# Reading a nanobody interface on an HxlR regulator, swap by swap

On a Dyella transcriptional regulator of the HxlR family, helical leucines and neighbouring strand methionines form a largely hydrophobic surface. This is the patch our nanobody covers. Nothing here is measured in a lab: every structure and every effect is a computed prediction.

Target sequence: MIQDEATTYVCPVELALQAIVGKWKPAILWELTAGARRFSELQSALPGIAHKVLSQQLAQLQRDGMVMRSEPASDAPPGYMLTLLGGTLRPALDALAQWGKAHGDRVSANAQEMNRHR

Starting nanobody: QVQLQESGGGLVQAGGSLRLSCAASGYSVSKLDVGWYRQAPGKEREFVAAIRSSGSTHYADSVKGRFTISRDNAKNTVYLQMNSLKPEDTAVYYCAAELYIDGETTEYWGQGTQVTVSS

Numbering runs sequentially along each chain, without an antibody scheme. At the start, the binder's Y37, F47, A50 and E98 gather around target L84, while its E107 and W109 lie against target M68. Each design is made from and compared with the best so far, called the reference.

## 1. Position 107

What's E to P at position 107 likely to do to binding? Likely nothing, so the reference stays.

In the binder's CDR3 loop, proline rests on target M68 as glutamate does, and framework E44 picks up a contact with target G35. Simply removing the negative charge seems to offer little.

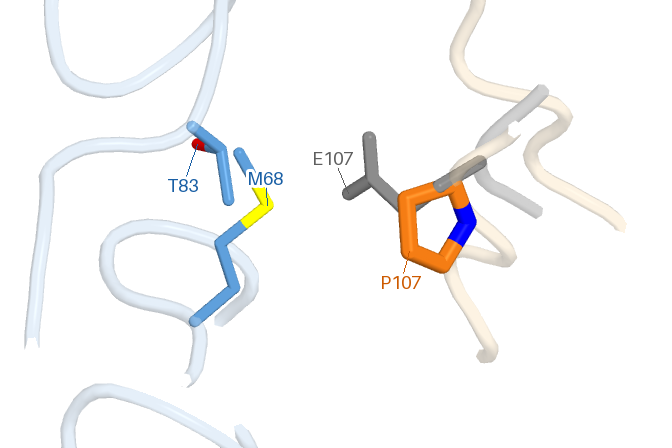
E to P at position 107, with the old side chain gray, the new one orange, and target M68 and T83 blue. These views use one predicted model apiece and draw its polar contacts as dashes; only those that persist from model to model count as bonds in the text.

## 2. Positions 96, 98 and 107

What do A to N at position 96, E to V at 98 and E to Y at 107 do to predicted affinity? They lower it.

In the reference, binder E98 touches target T83 and L84 and hydrogen-bonds to the backbone of L84 and L85. Valine's side chain cannot make those bonds. That may explain the loss, but these CDR3 swaps come together and yield no reliable pose.

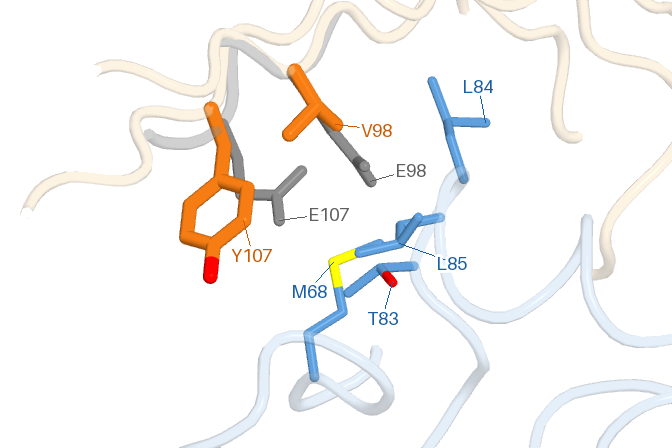
E to Y at 107 and E to V at 98, overlaid on the reference pose with target M68, T83, L84 and L85.

## 3. Position 98

Is E to D at position 98 expected to keep, gain or lose binding? It is likely to lose binding.

Aspartate keeps the charge but is one carbon shorter, and the binder can no longer be placed with confidence. From the starting pose, it may not reach the backbone of target L84 and L85.

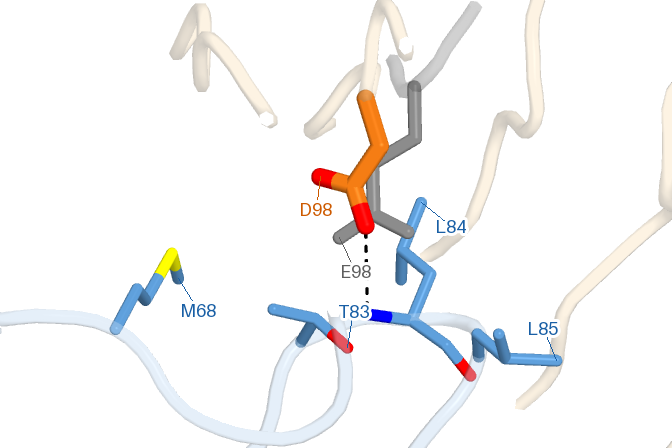
E to D at position 98, beside target M68, T83, L84 and L85.

## 4. Positions 96, 97 and 98

What are A to I at position 96, A to T at 97 and E to A at 98 likely to do to binding? Likely diminish it greatly.

Both original alanines only graze target L84. The design adds bulk there while removing the hydrogen-bonding group of binder E98. Either could hurt, and there is no dependable pose to inspect.

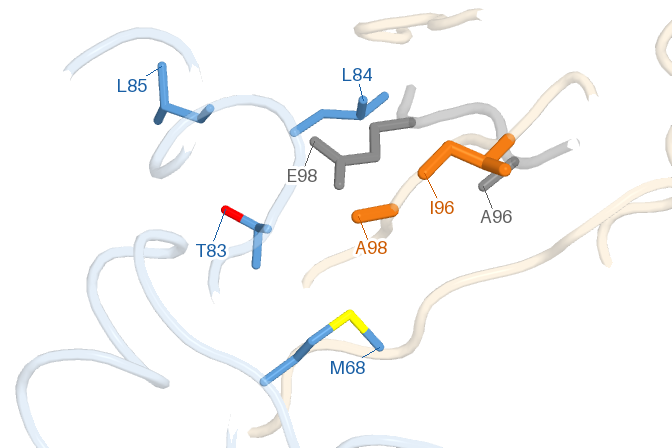
E to A at 98 and A to I at 96, with target M68, T83, L84 and L85.

## 5. Position 35

What does G to Y at position 35 do to predicted affinity? It lowers it sharply.

Binder G35, in CDR1, lies just within reach of target L84. With tyrosine there, the binder's placement becomes uncertain. Glycine has no side chain, so a large ring plausibly crowds the space around that leucine.

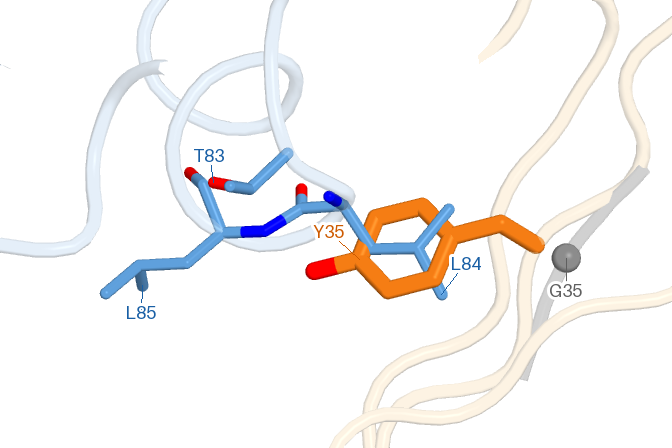
G to Y at position 35, overlaid on the reference pose with target T83, L84 and L85.

## 6. Positions 52, 96 and 98

Should we expect R to E at position 52, A to G at 96 and E to D at 98 to keep, gain or lose binding? A large loss is likely.

Binder R52, in CDR2, brushes target L85 and T88, and binder A96 brushes L84. The swap at 98 is already unfavorable alone. Reversing a charge or loosening CDR3 may add to the damage, though no trustworthy pose shows how.

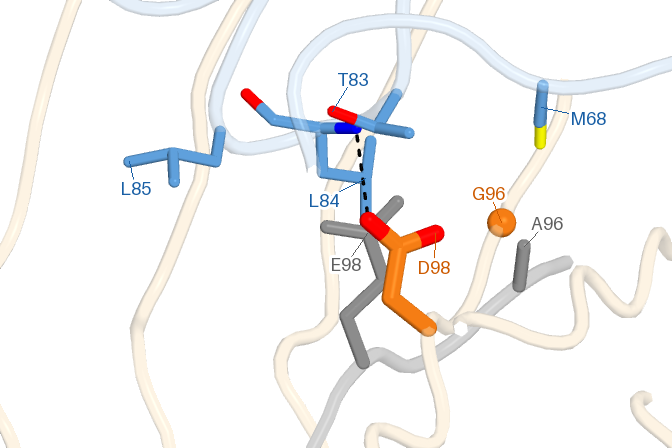
E to D at 98 and A to G at 96, near target M68, T83, L84 and L85.

## 7. Positions 35, 98 and 107

What are G to N at position 35, E to D at 98 and E to D at 107 likely to do to binding? Likely weaken it a great deal.

The binder's glutamates facing target L84 and M68 both shorten, and a side chain appears at 35. Crowding near L84 is again possible, but the pose is unresolved and the effects cannot be separated.

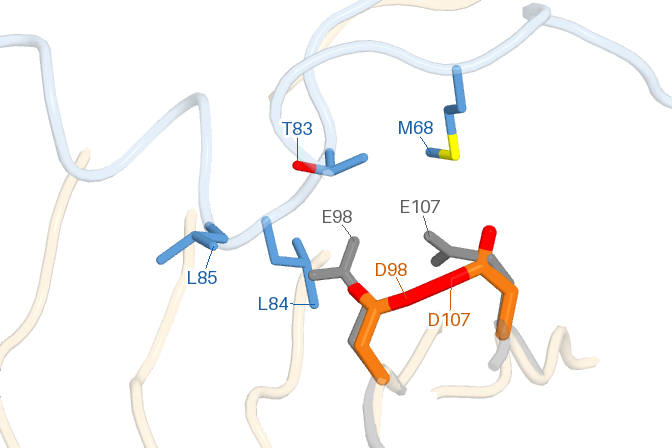
E to D at both 98 and 107, overlaid on the reference pose with target M68, T83, L84 and L85.

## 8. Positions 54, 58 and 98

What do S to D at position 54, H to Y at 58 and E to D at 98 do to computed affinity? They reduce it, leaving the starting nanobody as the reference.

Binder S54 has no consistent target contact, while H58 leans on target T88. No convincing pose emerges. The swap at 98 could account for the decline by itself, so we learn little about the CDR2 pair.

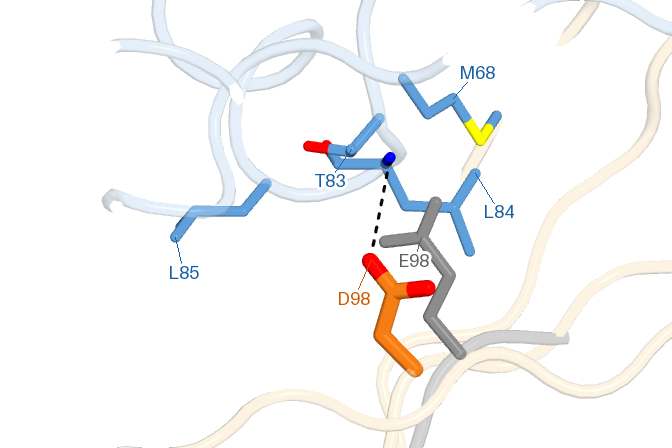
E to D at position 98, shown with target M68, T83, L84 and L85.

## 9. Position 107

Is E to R at position 107 expected to keep, gain or lose binding? It is likely to gain a great deal, and this design becomes the reference.

Arginine still lies on target M68, but the binder shifts. Its R52 settles against target L85, and its Y100 contacts target R63 and hydrogen-bonds to that residue's backbone. Meanwhile, binder Y37 gives up target M81 and its bonds to the backbone of L82 and L84.

Arginine's long stem suits a methionine surface, and its charge may favor the new pose. The benefit plausibly comes from this wider rearrangement.

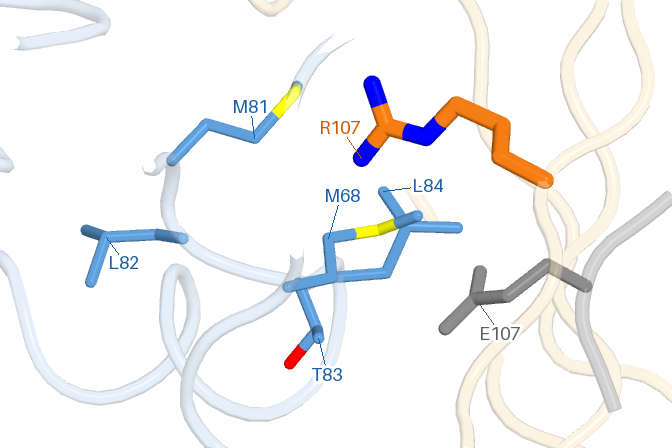
E to R at position 107, with target M68, M81, L82, T83 and L84.

## 10. Position 98

With R107 in place, what's E to D at position 98 likely to do to binding? Likely enhance it, and the swap is carried forward.

In the shifted pose, binder E98 touches target T83 and L84 and bonds to the backbone of L84. Aspartate keeps the L84 interactions and lets go of T83. The same swap hurt in design 3, which suggests that the new pose suits a shorter side chain. A swap's value can depend on the rest of the binder.

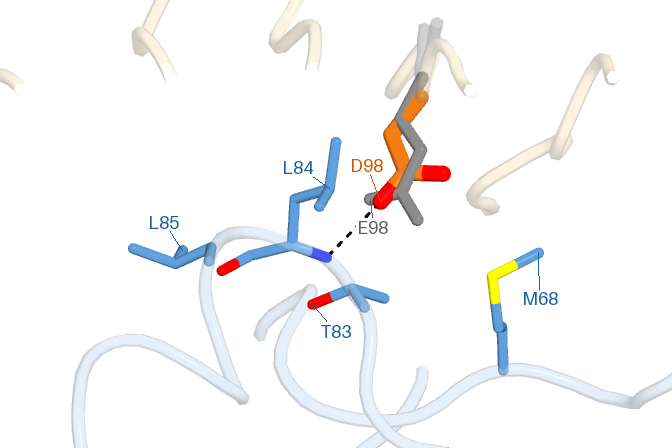
E to D at position 98, alongside target M68, T83, L84 and L85.

## 11. Positions 28, 52 and 103

What do S to T at position 28, R to F at 52 and G to D at 103 do to predicted affinity? They raise it, and all three join the reference.

Where binder R52 rests on target L85, phenylalanine spreads across L84, L85 and T88, a sensible match for a greasy helix. Binder G103 only skims target Q62 and R63, whereas aspartate sits against the oppositely charged R63. Position 28 makes no lasting contact either way. F52 and D103 are plausible contributors, but neither is tested alone.

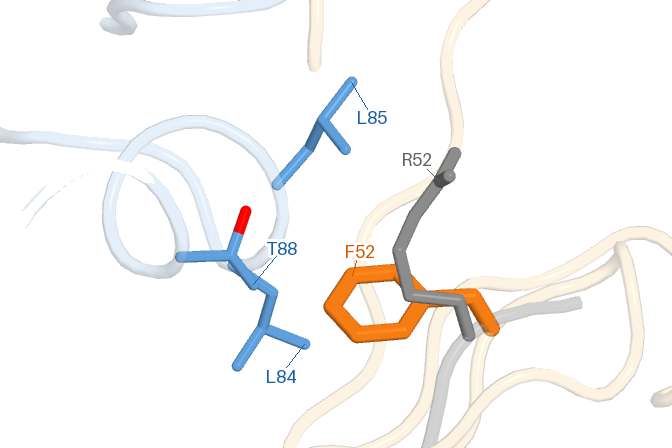
R to F at position 52, with target L84, L85 and T88.

## 12. Positions 96, 100 and 107

Are A to V at position 96, Y to R at 100 and R to D at 107 expected to keep, gain or lose binding? A heavy loss is likely.

Valine makes fuller contact with target L84. Binder R100 bonds to the backbone of target Q62 and R63 but lacks tyrosine's packing against R63 and G65, and D107 stays on target M68. The pose moves, and binder D33 loses L84. Given design 9, the charge reversal at 107 is a suspect, though it is not isolated here.

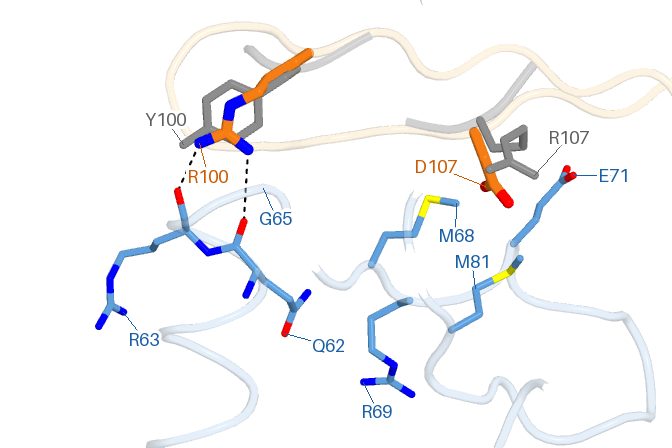
Y to R at 100 and R to D at 107, among target Q62, R63, G65, M68, R69, E71 and M81.

## 13. Position 98

What's D to L at position 98 likely to do to binding? Likely diminish it severely.

Leucine resembles aspartate in shape, but its side chain cannot hydrogen-bond to the backbone of target L84, and the binder finds no clear pose. Even on this hydrophobic patch, the backbone appears to need a polar partner.

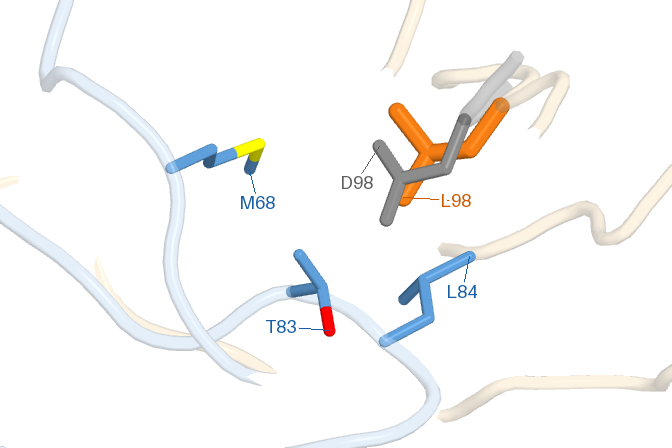
D to L at position 98, with target M68, T83 and L84.

## 14. Position 107

What does R to M at position 107 do to modelled affinity? It lowers it.

Both side chains lie against target M68, so the contacts do not explain the difference. Methionine is also long and flexible, which hints that arginine's charged tip matters.

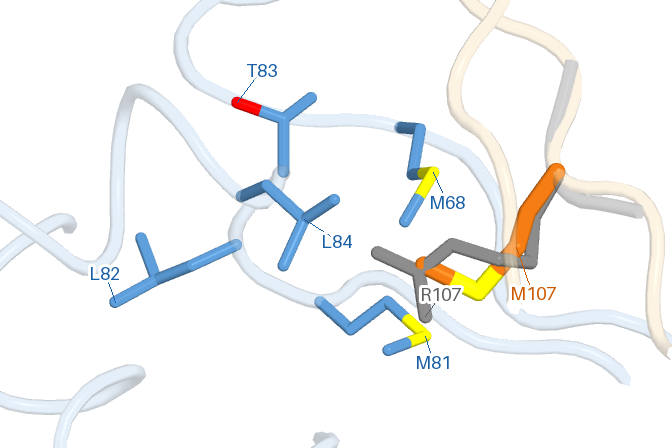
R to M at position 107, beside target M68, M81, L82, T83 and L84.

## 15. Position 100

Is Y to R at position 100 expected to keep, gain or lose binding? It is likely to keep it, and the reference retains tyrosine.

Arginine gives up packing against target R63 and G65, preserves the bond to R63's backbone and adds one to that of Q62. The trade seems about even, pointing to the other swaps, or their combination, as the trouble in design 12.

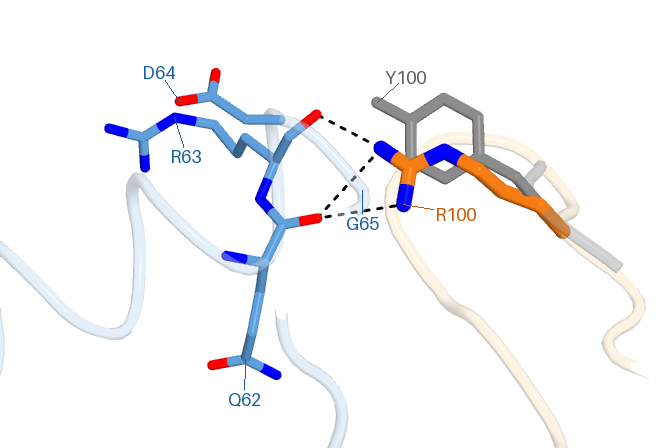
Y to R at position 100, with target Q62, R63, D64 and G65.

## 16. Position 34

What's V to K at position 34 likely to do to binding? Likely weaken it.

Either residue makes only glancing contact with target L84, leaving the result unexplained at the interface. This CDR1 position usually faces into a nanobody's core, where a charge could disturb the loop's support.

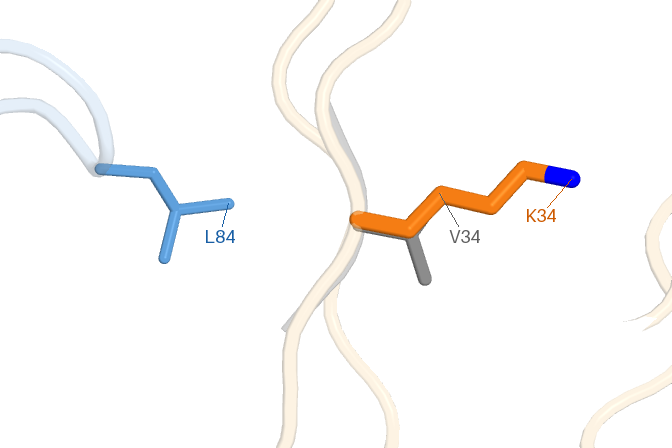
V to K at position 34, near target L84.

## 17. Position 98

What does D to V at position 98 do to predicted affinity? It cuts it steeply.

Valine loses the backbone hydrogen bond and hardly reaches target L84. The binder shifts, its D33 leaves L84, and its Y100 loses both packing and hydrogen bonding with target R63. The bond from 98 may therefore help hold other contacts in place.

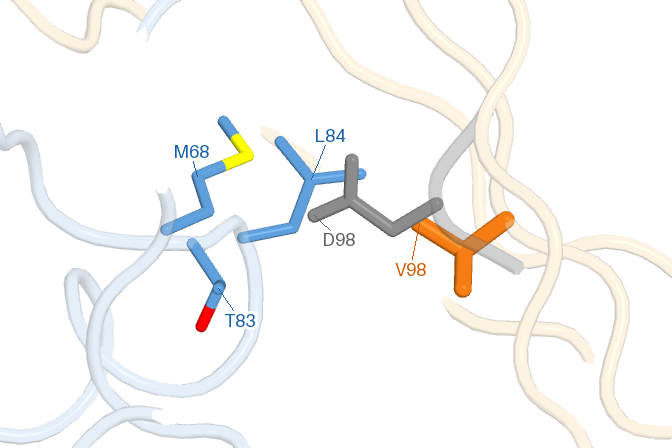
D to V at position 98, with target M68, T83 and L84.

## What this target wants

Design 11 is the overall best, with a confidently modelled interface and far better predicted binding than the start. It carries S to T at 28, R to F at 52, E to D at 98, G to D at 103 and E to R at 107.

Final nanobody: QVQLQESGGGLVQAGGSLRLSCAASGYTVSKLDVGWYRQAPGKEREFVAAIFSSGSTHYADSVKGRFTISRDNAKNTVYLQMNSLKPEDTAVYYCAADLYIDDETTRYWGQGTQVTVSS

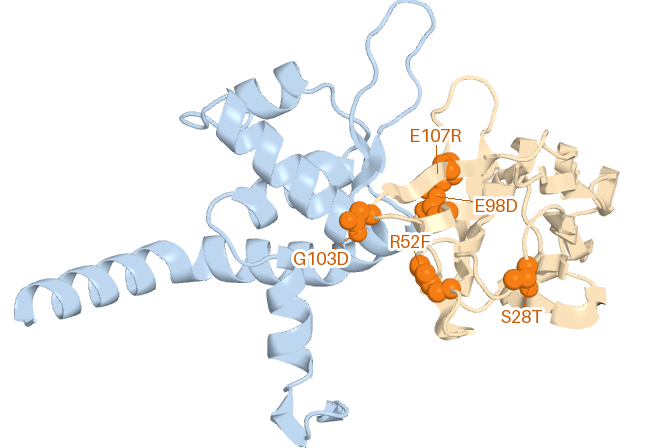
The final complex, with the target pale blue, the binder pale orange and side chains that differ from the start as orange spheres.

The predictions favor a binder that surrounds target L84, here with D33, Y37, F47, F52 and D98. Position 98 does best with an acidic side chain that bonds to the target's backbone: glutamate in the starting pose, aspartate once R107 is present. Over target M68, arginine is the favored residue among those tried at 107.

An aromatic ring at binder 52, against target L85 and T88, and an acid at 103, beside target R63, are favored as part of a group. At 100, tyrosine and arginine both reach the backbone of target R63 and serve about equally.

The predictions argue against hydrophobic residues at binder 98, bulk at 35, lysine at 34 and giving up arginine at 107. Overall, they favor covering the target's leucines while keeping a polar partner for the backbone beside them.